User: The target is a RidA family protein from Bacteroidota.

Target sequence: MEKKAVNPWKWQDNFSFSQAVEVTGSAQTLFCAGQASISEDGQPLHEDDMEAQLNLTLDNIETVIKKGNYDWTNIIRLTIYTTDFDKLFQNYGLLSAKLENTNPKPIINLIGVNRLVFPELLVEIEATAIK

Starting nanobody, numbered sequentially along the chain: QVQLVESGGGLVQAGGSLRLSCAASGFKKTNLYFRWYRQAPGKEREWVAAITWSMIFPYYADSVKGRFTISRDNAKNTVYLQMNSLKPEDTAVYYCNVLEIKKGKKSKNYWGQGTQVTVSA

This is the structural model for those sequences.
Amino acid sequence: MEKKAVNPWKWQDNFSFSQAVEVTGSAQTLFCAGQASISEDGQPLHEDDMEAQLNLTLDNIETVIKKGNYDWTNIIRLTIYTTDFDKLFQNYGLLSAKLENTNPKPIINLIGVNRLVFPELLVEIEATAIK
Amino acid sequence: QVQLVESGGGLVQAGGSLRLSCAASGFKKTNLYFRWYRQAPGKEREWVAAITWSMIFPYYADSVKGRFTISRDNAKNTVYLQMNSLKPEDTAVYYCNVLEIKKGKKSKNYWGQGTQVTVSA
């Protein structure tokens, strides 16, 4: 399997994402549902606390992908939904740290929404992984 | 470990500019997330701007976007906040902060002592 970043420009390098990723000969693909600040019993946690919500969201992604025998280096795409860009950017380093060793960097979309399915939620992240 | 020392605050007329500095020492590596916060009298501390050690892309609160610029000087290990087009509502104590990110552990915050910025009408 080969992963090839397709970047007509360089400005995305400062943001740690790729404009596109071409995949050739992958054996397995994992499409994840969006993860959020939700306990294993399905309860929203950490109301009004973006740092805690982002940590739990990232932990939940990690739990899901590890269950499928994937890790963060297998992630090729993230779509991030937030109700509060200021709080997200205040804490974005938590996500950047997870992506430090990825190569190529994943495709990333960052999208503002009026509300997530549980009103307490501030962030939701959908991942796709390959190996 | 990490020490953060702010400087550059002061009194300025509305429409003016100030440059804040945050000298950081005792840290290493790419797991640091640098932030500026401010706290006006009687208000909660609010986030202003952020920048990573390894990536130079800054993030800004909507209230300061286009007027403030966060940057860093790798040689001096210093983070700056250039504040332009200052308004009376920018009056606050400005704090430098580092979020230290550790795998499997709670992230740790380091705070400077703050520097006063006062913008007169």
């Amino acid at each position: 399997m080969e992963k090839k970043a397709v970047n007509p420009w360089k400005w995305q390098d400062n943001f740690s994402f790729s404009q596109a990723v071409e995949v050739t000969g992958s054996a397995q693909t994992l499409f994840c549902a969006g993860q959020a600040s939700i306990s294993e019993d399905g309860q929203p946690l950490h109301e009004d606390d973006m740092e805690a919500q982002l940590n739990l969201t990232l932990d939940n992604i990690e739990t899901v992908i590890k269950k499928g025998n994937y890790d963060w280096t297998n992630i090729i795409r993230l779509t991030i939904y937030t109700t509060d860009f200021d709080k997200l950017f205040q804490n974005y380093g938590l996500l950047s740290a997870k992506l430090e060793n990825t190569n190529p960097k994943p495709i990333i979309n960052l999208i503002g929404v009026n509300r997530l399915v549980f009103p307490e939620l501030l962030v939701e992240i959908e991942a796709t992984a390959i190996k | 470990q990490v020490q953060l020392v702010e400087s550059g605050g002061g009194l300025v007329q509305a429409g003016g500019s100030l440059r804040l500095s945050c000298a950081a020492s005792g840290f290493k590596k790419t797991n640091l997330y640098f932030r500026w916060y401010r706290q006006a009298p009687g208000k909660e501390r609010e986030w202003v701007a952020a920048i990573t050690w390894s990536m130079i892309f800054p993030y800004y609160a909507d209230s300061v976007k286009g007027r403030f610029t966060i940057s860093r000087d790798n040689a001096k290990n210093t983070v700056y906040l250039q504040m332009n087009s200052l308004k009376p509502e920018d009056t606050a104590v400005y704090y430098c902060n580092v979020l230290e990110i550790k795998k499997g552990k709670k992230s740790k915050n380091y705070w400077g002592q703050g520097t006063q910025v006062t913008v007169s009408a």

Reply: All structures and outcomes here are computed predictions, untested by experiment.

User: The first variant changes the binder's alanine 50 to proline and phenylalanine 57 to leucine, both in CDR2. Ala50 grazes target Phe89, and Phe57 rests against target Phe15. Is it predicted to be a poorer binder than the starting design, our baseline?

Reply: Yes, far poorer, with no reliable placement on the target. Proline may distort the strand it sits in, but the two effects cannot be separated.

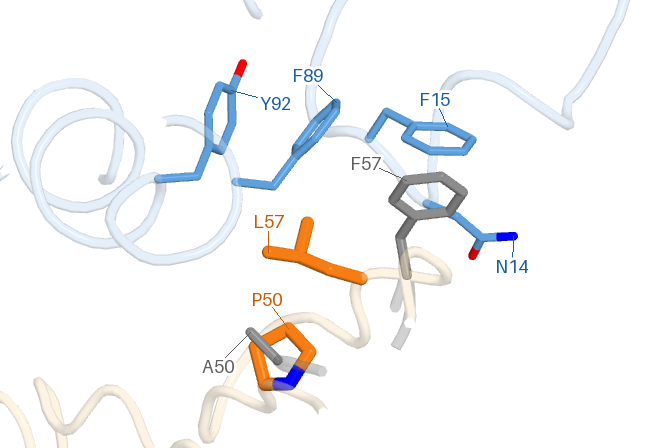
Phenylalanine 57 to leucine and alanine 50 to proline near target Phe15 and Phe89, with old side chains gray, new ones orange and target residues blue. Each close-up shows one of several predicted models, with close polar atoms joined by dashes; only those that persist from model to model count as bonds in the text.

User: Next come tyrosine 59 to arginine in CDR2 and asparagine 109 to threonine in CDR3. Tyr59 lies against target Phe89 and Tyr92, while Asn109 brushes target Glu51. What is the predicted consequence?

Reply: Greatly reduced binding, and no dependable pose. A flexible, charged side chain may be a poor substitute for a ring among aromatic neighbors, though the threonine could contribute.

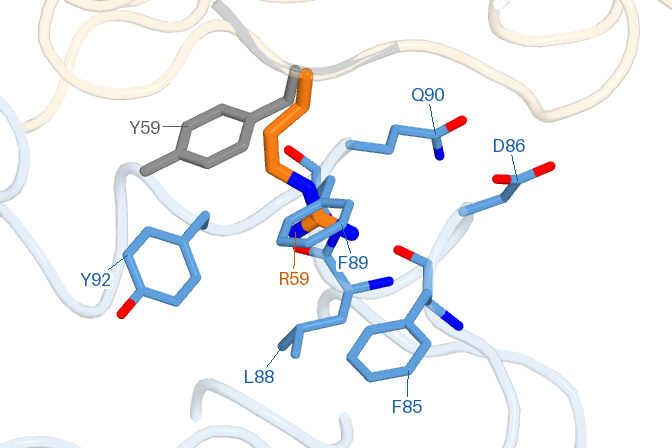
Tyrosine 59 to arginine, overlaid on the earlier pose, near target Phe89 and Tyr92.

User: Is phenylalanine 57 to serine, replacing the ring that meets target Phe15, expected to increase affinity?

Reply: Yes, an increase is expected, and this becomes the baseline. Ser57 only skims target Asn14, Phe15 and Ser16. A small polar residue may fit this edge more comfortably than a bulky ring.

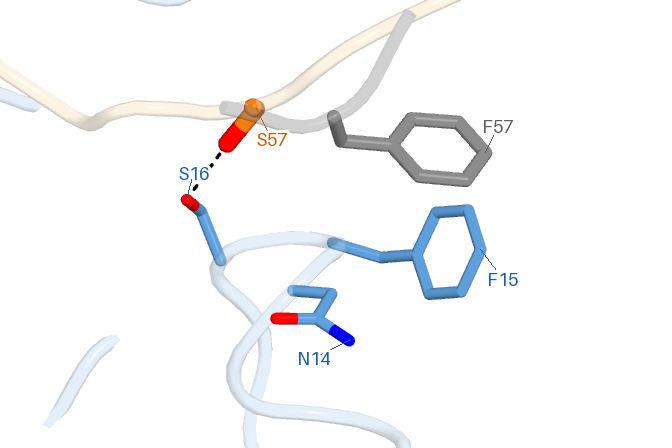
Phenylalanine 57 to serine beside target Asn14, Phe15 and Ser16.

User: In CDR1, Tyr33 hydrogen-bonds to the backbone of target Phe89 and packs against Asn91, Tyr92 and Gly93. Would you expect tyrosine 33 to serine to help engagement?

Reply: No, it should hinder it severely. Ser33 merely grazes target Gln90. Binder Asn31 gains a hydrogen bond to target Glu100, and binder Met55 meets target Phe15 and Tyr92, but these apparently cannot compensate. Serine is probably too short to reach the helix as tyrosine does.

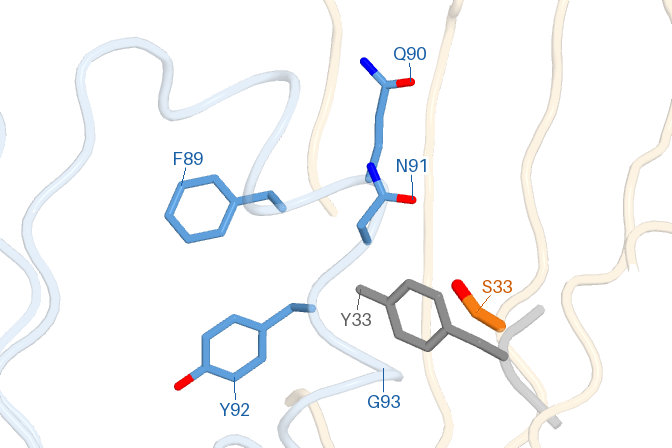
Tyrosine 33 to serine against target Phe89 through Gly93.

User: Ser107 in CDR3 lightly touches target Glu51 and Leu94. Does serine 107 to glutamate damage the modelled interface?

Reply: No, binding likely holds, and the baseline stays. Glu107 hydrogen-bonds to target Asn55 and packs against Leu94, but brings its negative charge near Glu51. The gains and the repulsion may cancel.

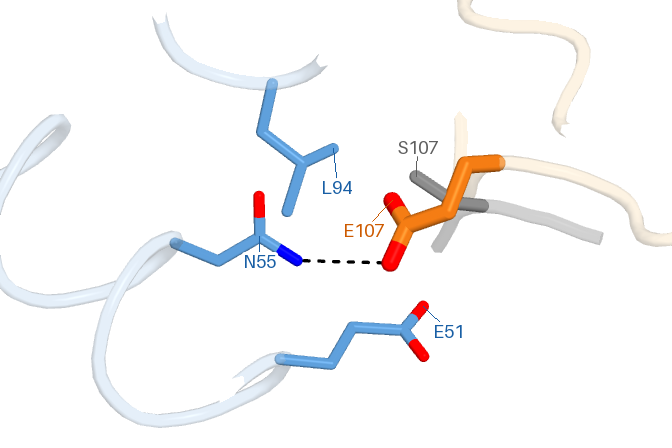
Serine 107 to glutamate near target Glu51, Asn55 and Leu94.

User: Consider tyrosine 33 to asparagine with tyrosine 59 to asparagine. Both binder rings contact target Phe89 and Tyr92. Does that raise, lower or preserve predicted binding?

Reply: It lowers it sharply, leaving no credible pose. Small amides probably cannot cover the surface those rings do.

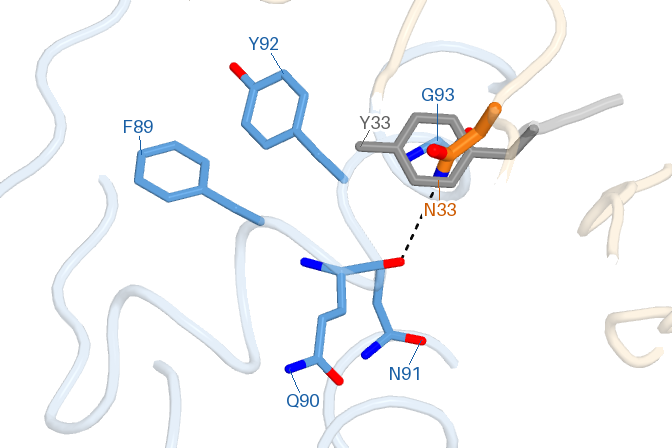
Tyrosine 33 to asparagine beside target Phe89 through Gly93.

User: Ile101 in CDR3 sits against target Gly93, Leu94 and Ala97. Is the isoleucine 101 to leucine variant a poorer binder?

Reply: Yes, it is predicted to be poorer. Leu101 touches the same residues, and binder Ser107 even gains a hydrogen bond to target Glu51, so the contacts do not explain the drop. Isoleucine's branching may simply fit better.

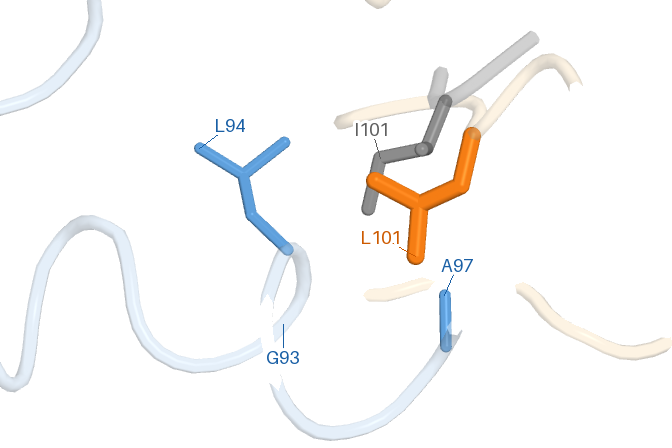
Isoleucine 101 to leucine against target Gly93, Leu94 and Ala97.

User: Now take arginine 35 to leucine in CDR1 with serine 57 to arginine. Arg35 packs against target Gln90 and hydrogen-bonds to its backbone, while Ser57 skims target Asn14 through Ser16. How does modelled binding respond?

Reply: It is greatly reduced, and the binder finds no convincing position. Leucine's side chain cannot donate that hydrogen bond, and arginine may crowd position 57. Either could be responsible.

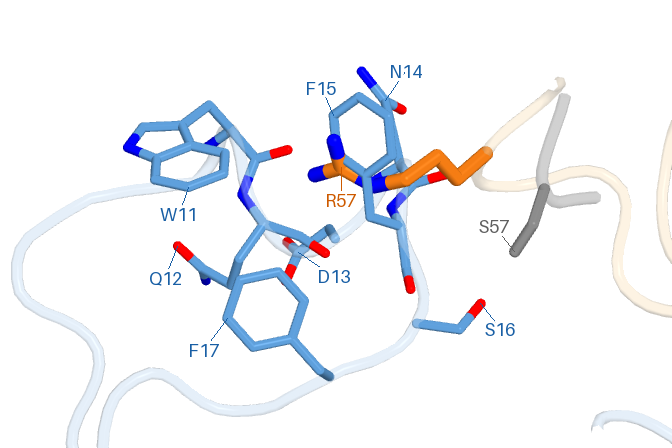
Serine 57 to arginine, overlaid on the earlier pose, near target Trp11 through Phe17.

User: Is tyrosine 33 to asparagine with serine 107 to threonine expected to increase affinity? Tyr33 bonds to the backbone of target Phe89, and Ser107 brushes target Glu51 and Leu94.

Reply: No, a large decrease is expected, without a trustworthy pose. Since position 107 tolerates glutamate, losing Tyr33 is the likelier cause.

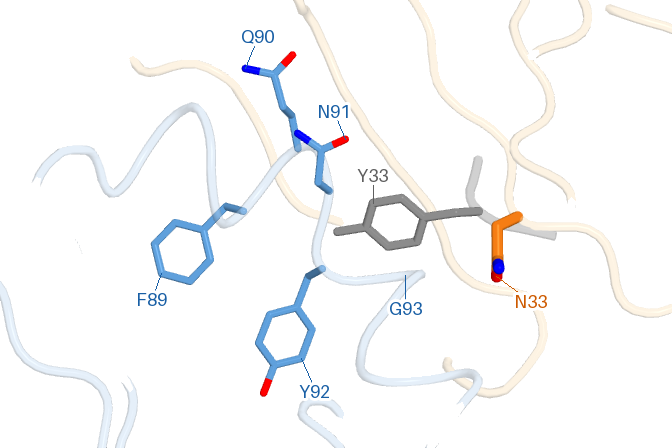
Tyrosine 33 to asparagine near target Phe89, Tyr92 and Gly93.

User: Would serine 57 to proline with tyrosine 59 to aspartate help engagement? Ser57 lies by target Asn14 through Ser16, and Tyr59 against target Phe89 and Tyr92.

Reply: No, it should hinder it badly, and no clear pose emerges. Aspartate offers a charge to an aromatic patch, and proline may strain CDR2, so both are plausible causes.

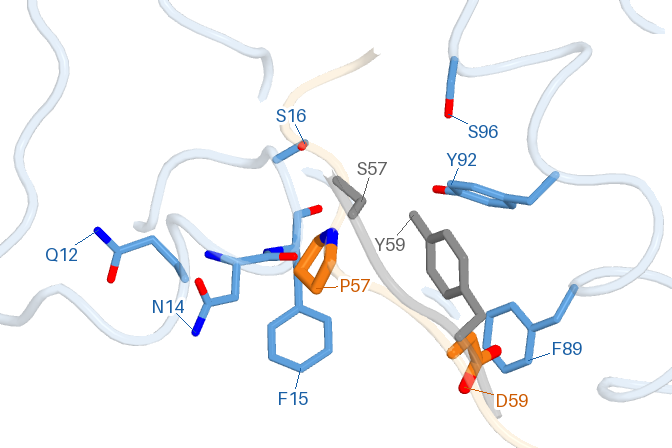
Tyrosine 59 to aspartate and serine 57 to proline, overlaid on the earlier pose, near target Asn14, Phe15, Phe89 and Tyr92.

User: Does tyrosine 33 to phenylalanine with serine 57 to leucine damage the interface? Tyr33 has its hydrogen bond to target Phe89, and Ser57 its light contact around target Phe15.

Reply: Yes, predicted binding suffers greatly. Phe33 packs against target Gln90, Asn91 and Gly93 but loses the hydrogen bond and the Tyr92 contact. Leu57 meets target Phe15, and binder Arg35 and Asn109 gain hydrogen bonds to target Asn91 and Glu51, respectively. The missing hydroxyl may matter, as may the renewed bulk at 57.

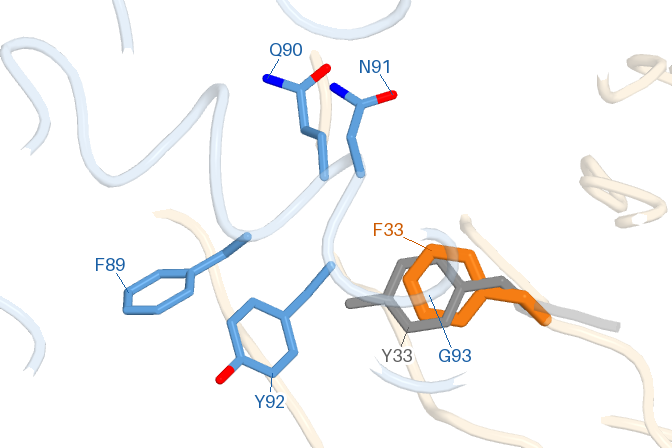
Tyrosine 33 to phenylalanine against target Phe89 through Gly93.

User: Asn31 in CDR1 grazes target Ala97 and Glu100, and Ile56 in CDR2 grazes target Asn14. Does asparagine 31 to methionine with isoleucine 56 to glycine raise, lower or preserve predicted binding?

Reply: It raises it, and both mutations enter the baseline. Met31 packs against target Ser96 and Ala97, Gly56 still just touches Asn14, and the backbone of binder Asp62 gains a hydrogen bond to target Asp86. Methionine may cover the helix better and glycine may relax the loop, but neither is tested alone.

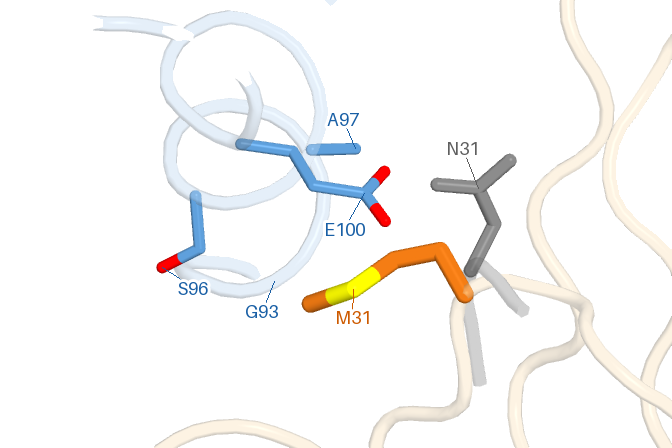
Asparagine 31 to methionine near target Ser96, Ala97 and Glu100.

User: Tyr33 still bonds to target Phe89 and lies along Asn91 through Gly93. Is the tyrosine 33 to arginine variant a poorer binder?

Reply: Yes, far poorer in the prediction, with no reliable pose. Arginine has length and hydrogen-bond donors, but presumably cannot reproduce the ring's fit.

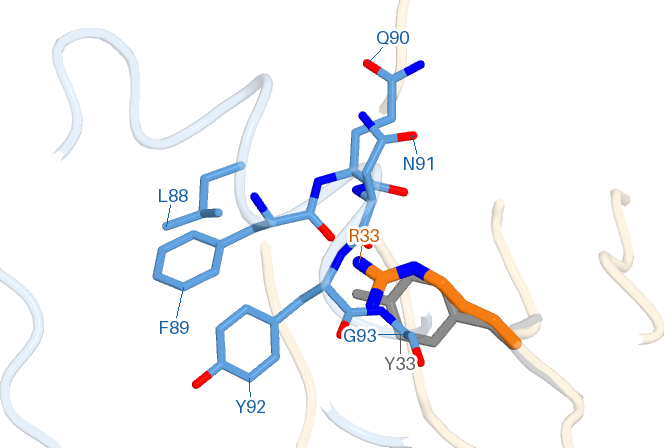
Tyrosine 33 to arginine, overlaid on the earlier pose, near target Leu88 through Gly93.

User: What is the predicted consequence of tyrosine 33 to phenylalanine with serine 107 to lysine? Tyr33 reaches the backbone of target Phe89, and Ser107 now brushes only target Leu94.

Reply: Much reduced binding, with no settled placement. Both Phe33 variants fare badly, which suggests the hydroxyl matters, although each carries another mutation.

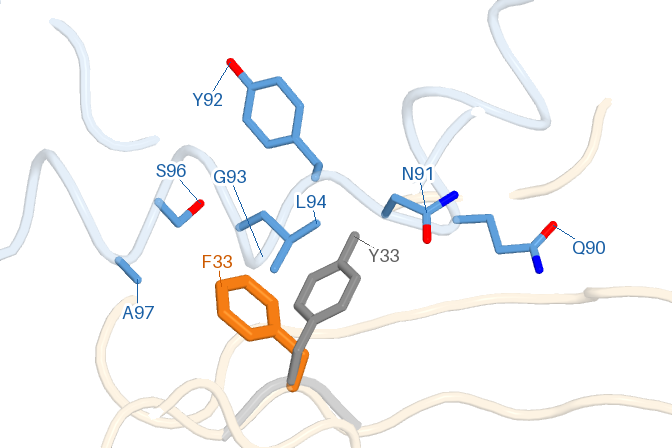
Tyrosine 33 to phenylalanine, overlaid on the earlier pose, near target Gln90 through Leu94.

User: Is tyrosine 33 to valine, at that same contact with target Phe89 and Asn91 through Gly93, expected to increase affinity?

Reply: No, a steep decrease is expected, again without a credible pose. Valine lacks both reach and a hydroxyl, so hydrophobicity alone seems insufficient.

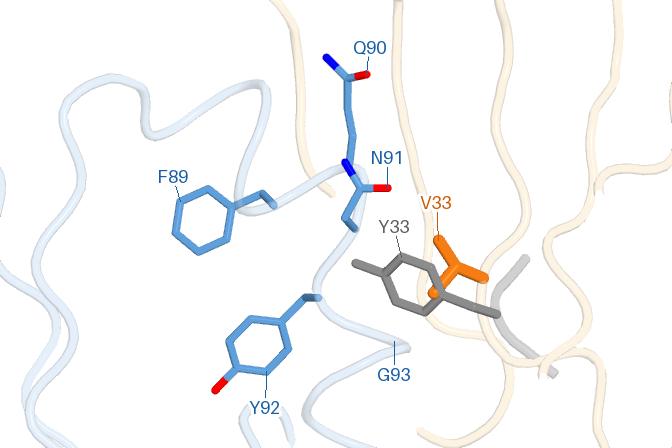
Tyrosine 33 to valine beside target Phe89 through Gly93.

User: Pro58 in CDR2 rests against target Phe15. Would you expect proline 58 to threonine to help engagement?

Reply: No, it should hinder it, so the baseline stays. Thr58 makes a backbone-to-backbone hydrogen bond with target Asn14, and binder Met55 meets target Ser16, but the packing of position 58 on Phe15 disappears. That contact and proline's rigidity may be worth more.

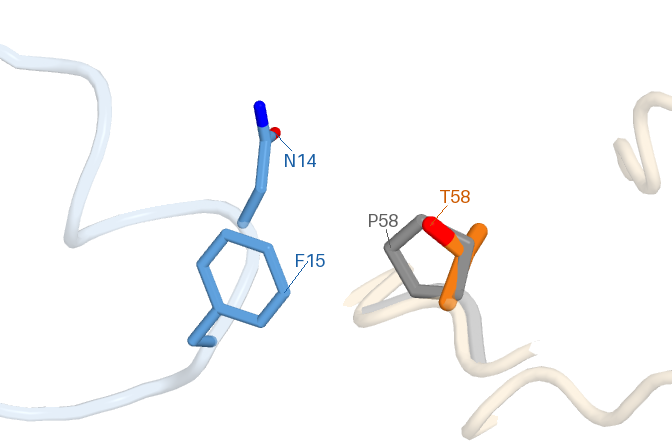
Proline 58 to threonine near target Asn14 and Phe15.

User: Which design comes out best, and what does this target want?

Reply: The best carries asparagine 31 to methionine, isoleucine 56 to glycine and phenylalanine 57 to serine. It is predicted to bind far better than the start, with moderate confidence in its interface.

Final sequence: QVQLVESGGGLVQAGGSLRLSCAASGFKKTMLYFRWYRQAPGKEREWVAAITWSMGSPYYADSVKGRFTISRDNAKNTVYLQMNSLKPEDTAVYYCNVLEIKKGKKSKNYWGQGTQVTVSA

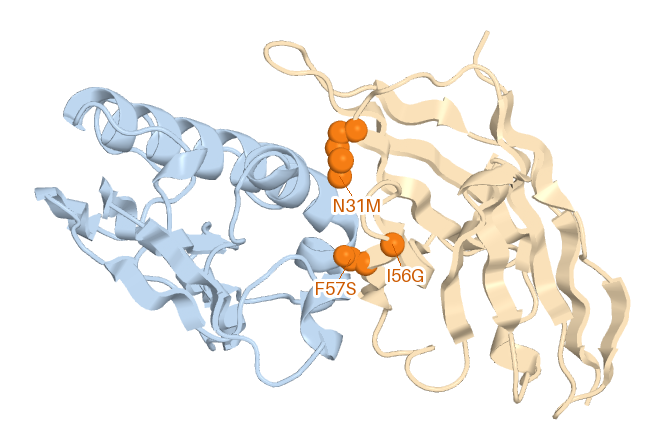
The final complex, with the target pale blue, the binder pale orange and side chains that differ from the start as orange spheres.

The predictions favor a binder that covers the target's helical surface from Asp86 to Ala97. Binder Tyr33 is the best-supported anchor, pairing ring packing with a hydrogen bond to the backbone of target Phe89, and every variant replacing it fares far worse. Binder Tyr59 against target Phe89 and Tyr92, and binder Arg35 bonding to target Gln90, also look worth keeping, though they change only in paired mutations. Framework Tyr37 and Trp47 contact target Gln90 too, but are never varied.

Further along, the predictions favor isoleucine over leucine at binder 101, with Leu99 against target Leu94. Near target Asn14 and Phe15, they favor Pro58 and a small polar residue at 57, where serine ends up hydrogen-bonded to the Asn14 backbone. Met31 and Gly56 are favored as a pair. They argue against bulk at 57, replacing the interface tyrosines, and trading established packing for a new hydrogen bond.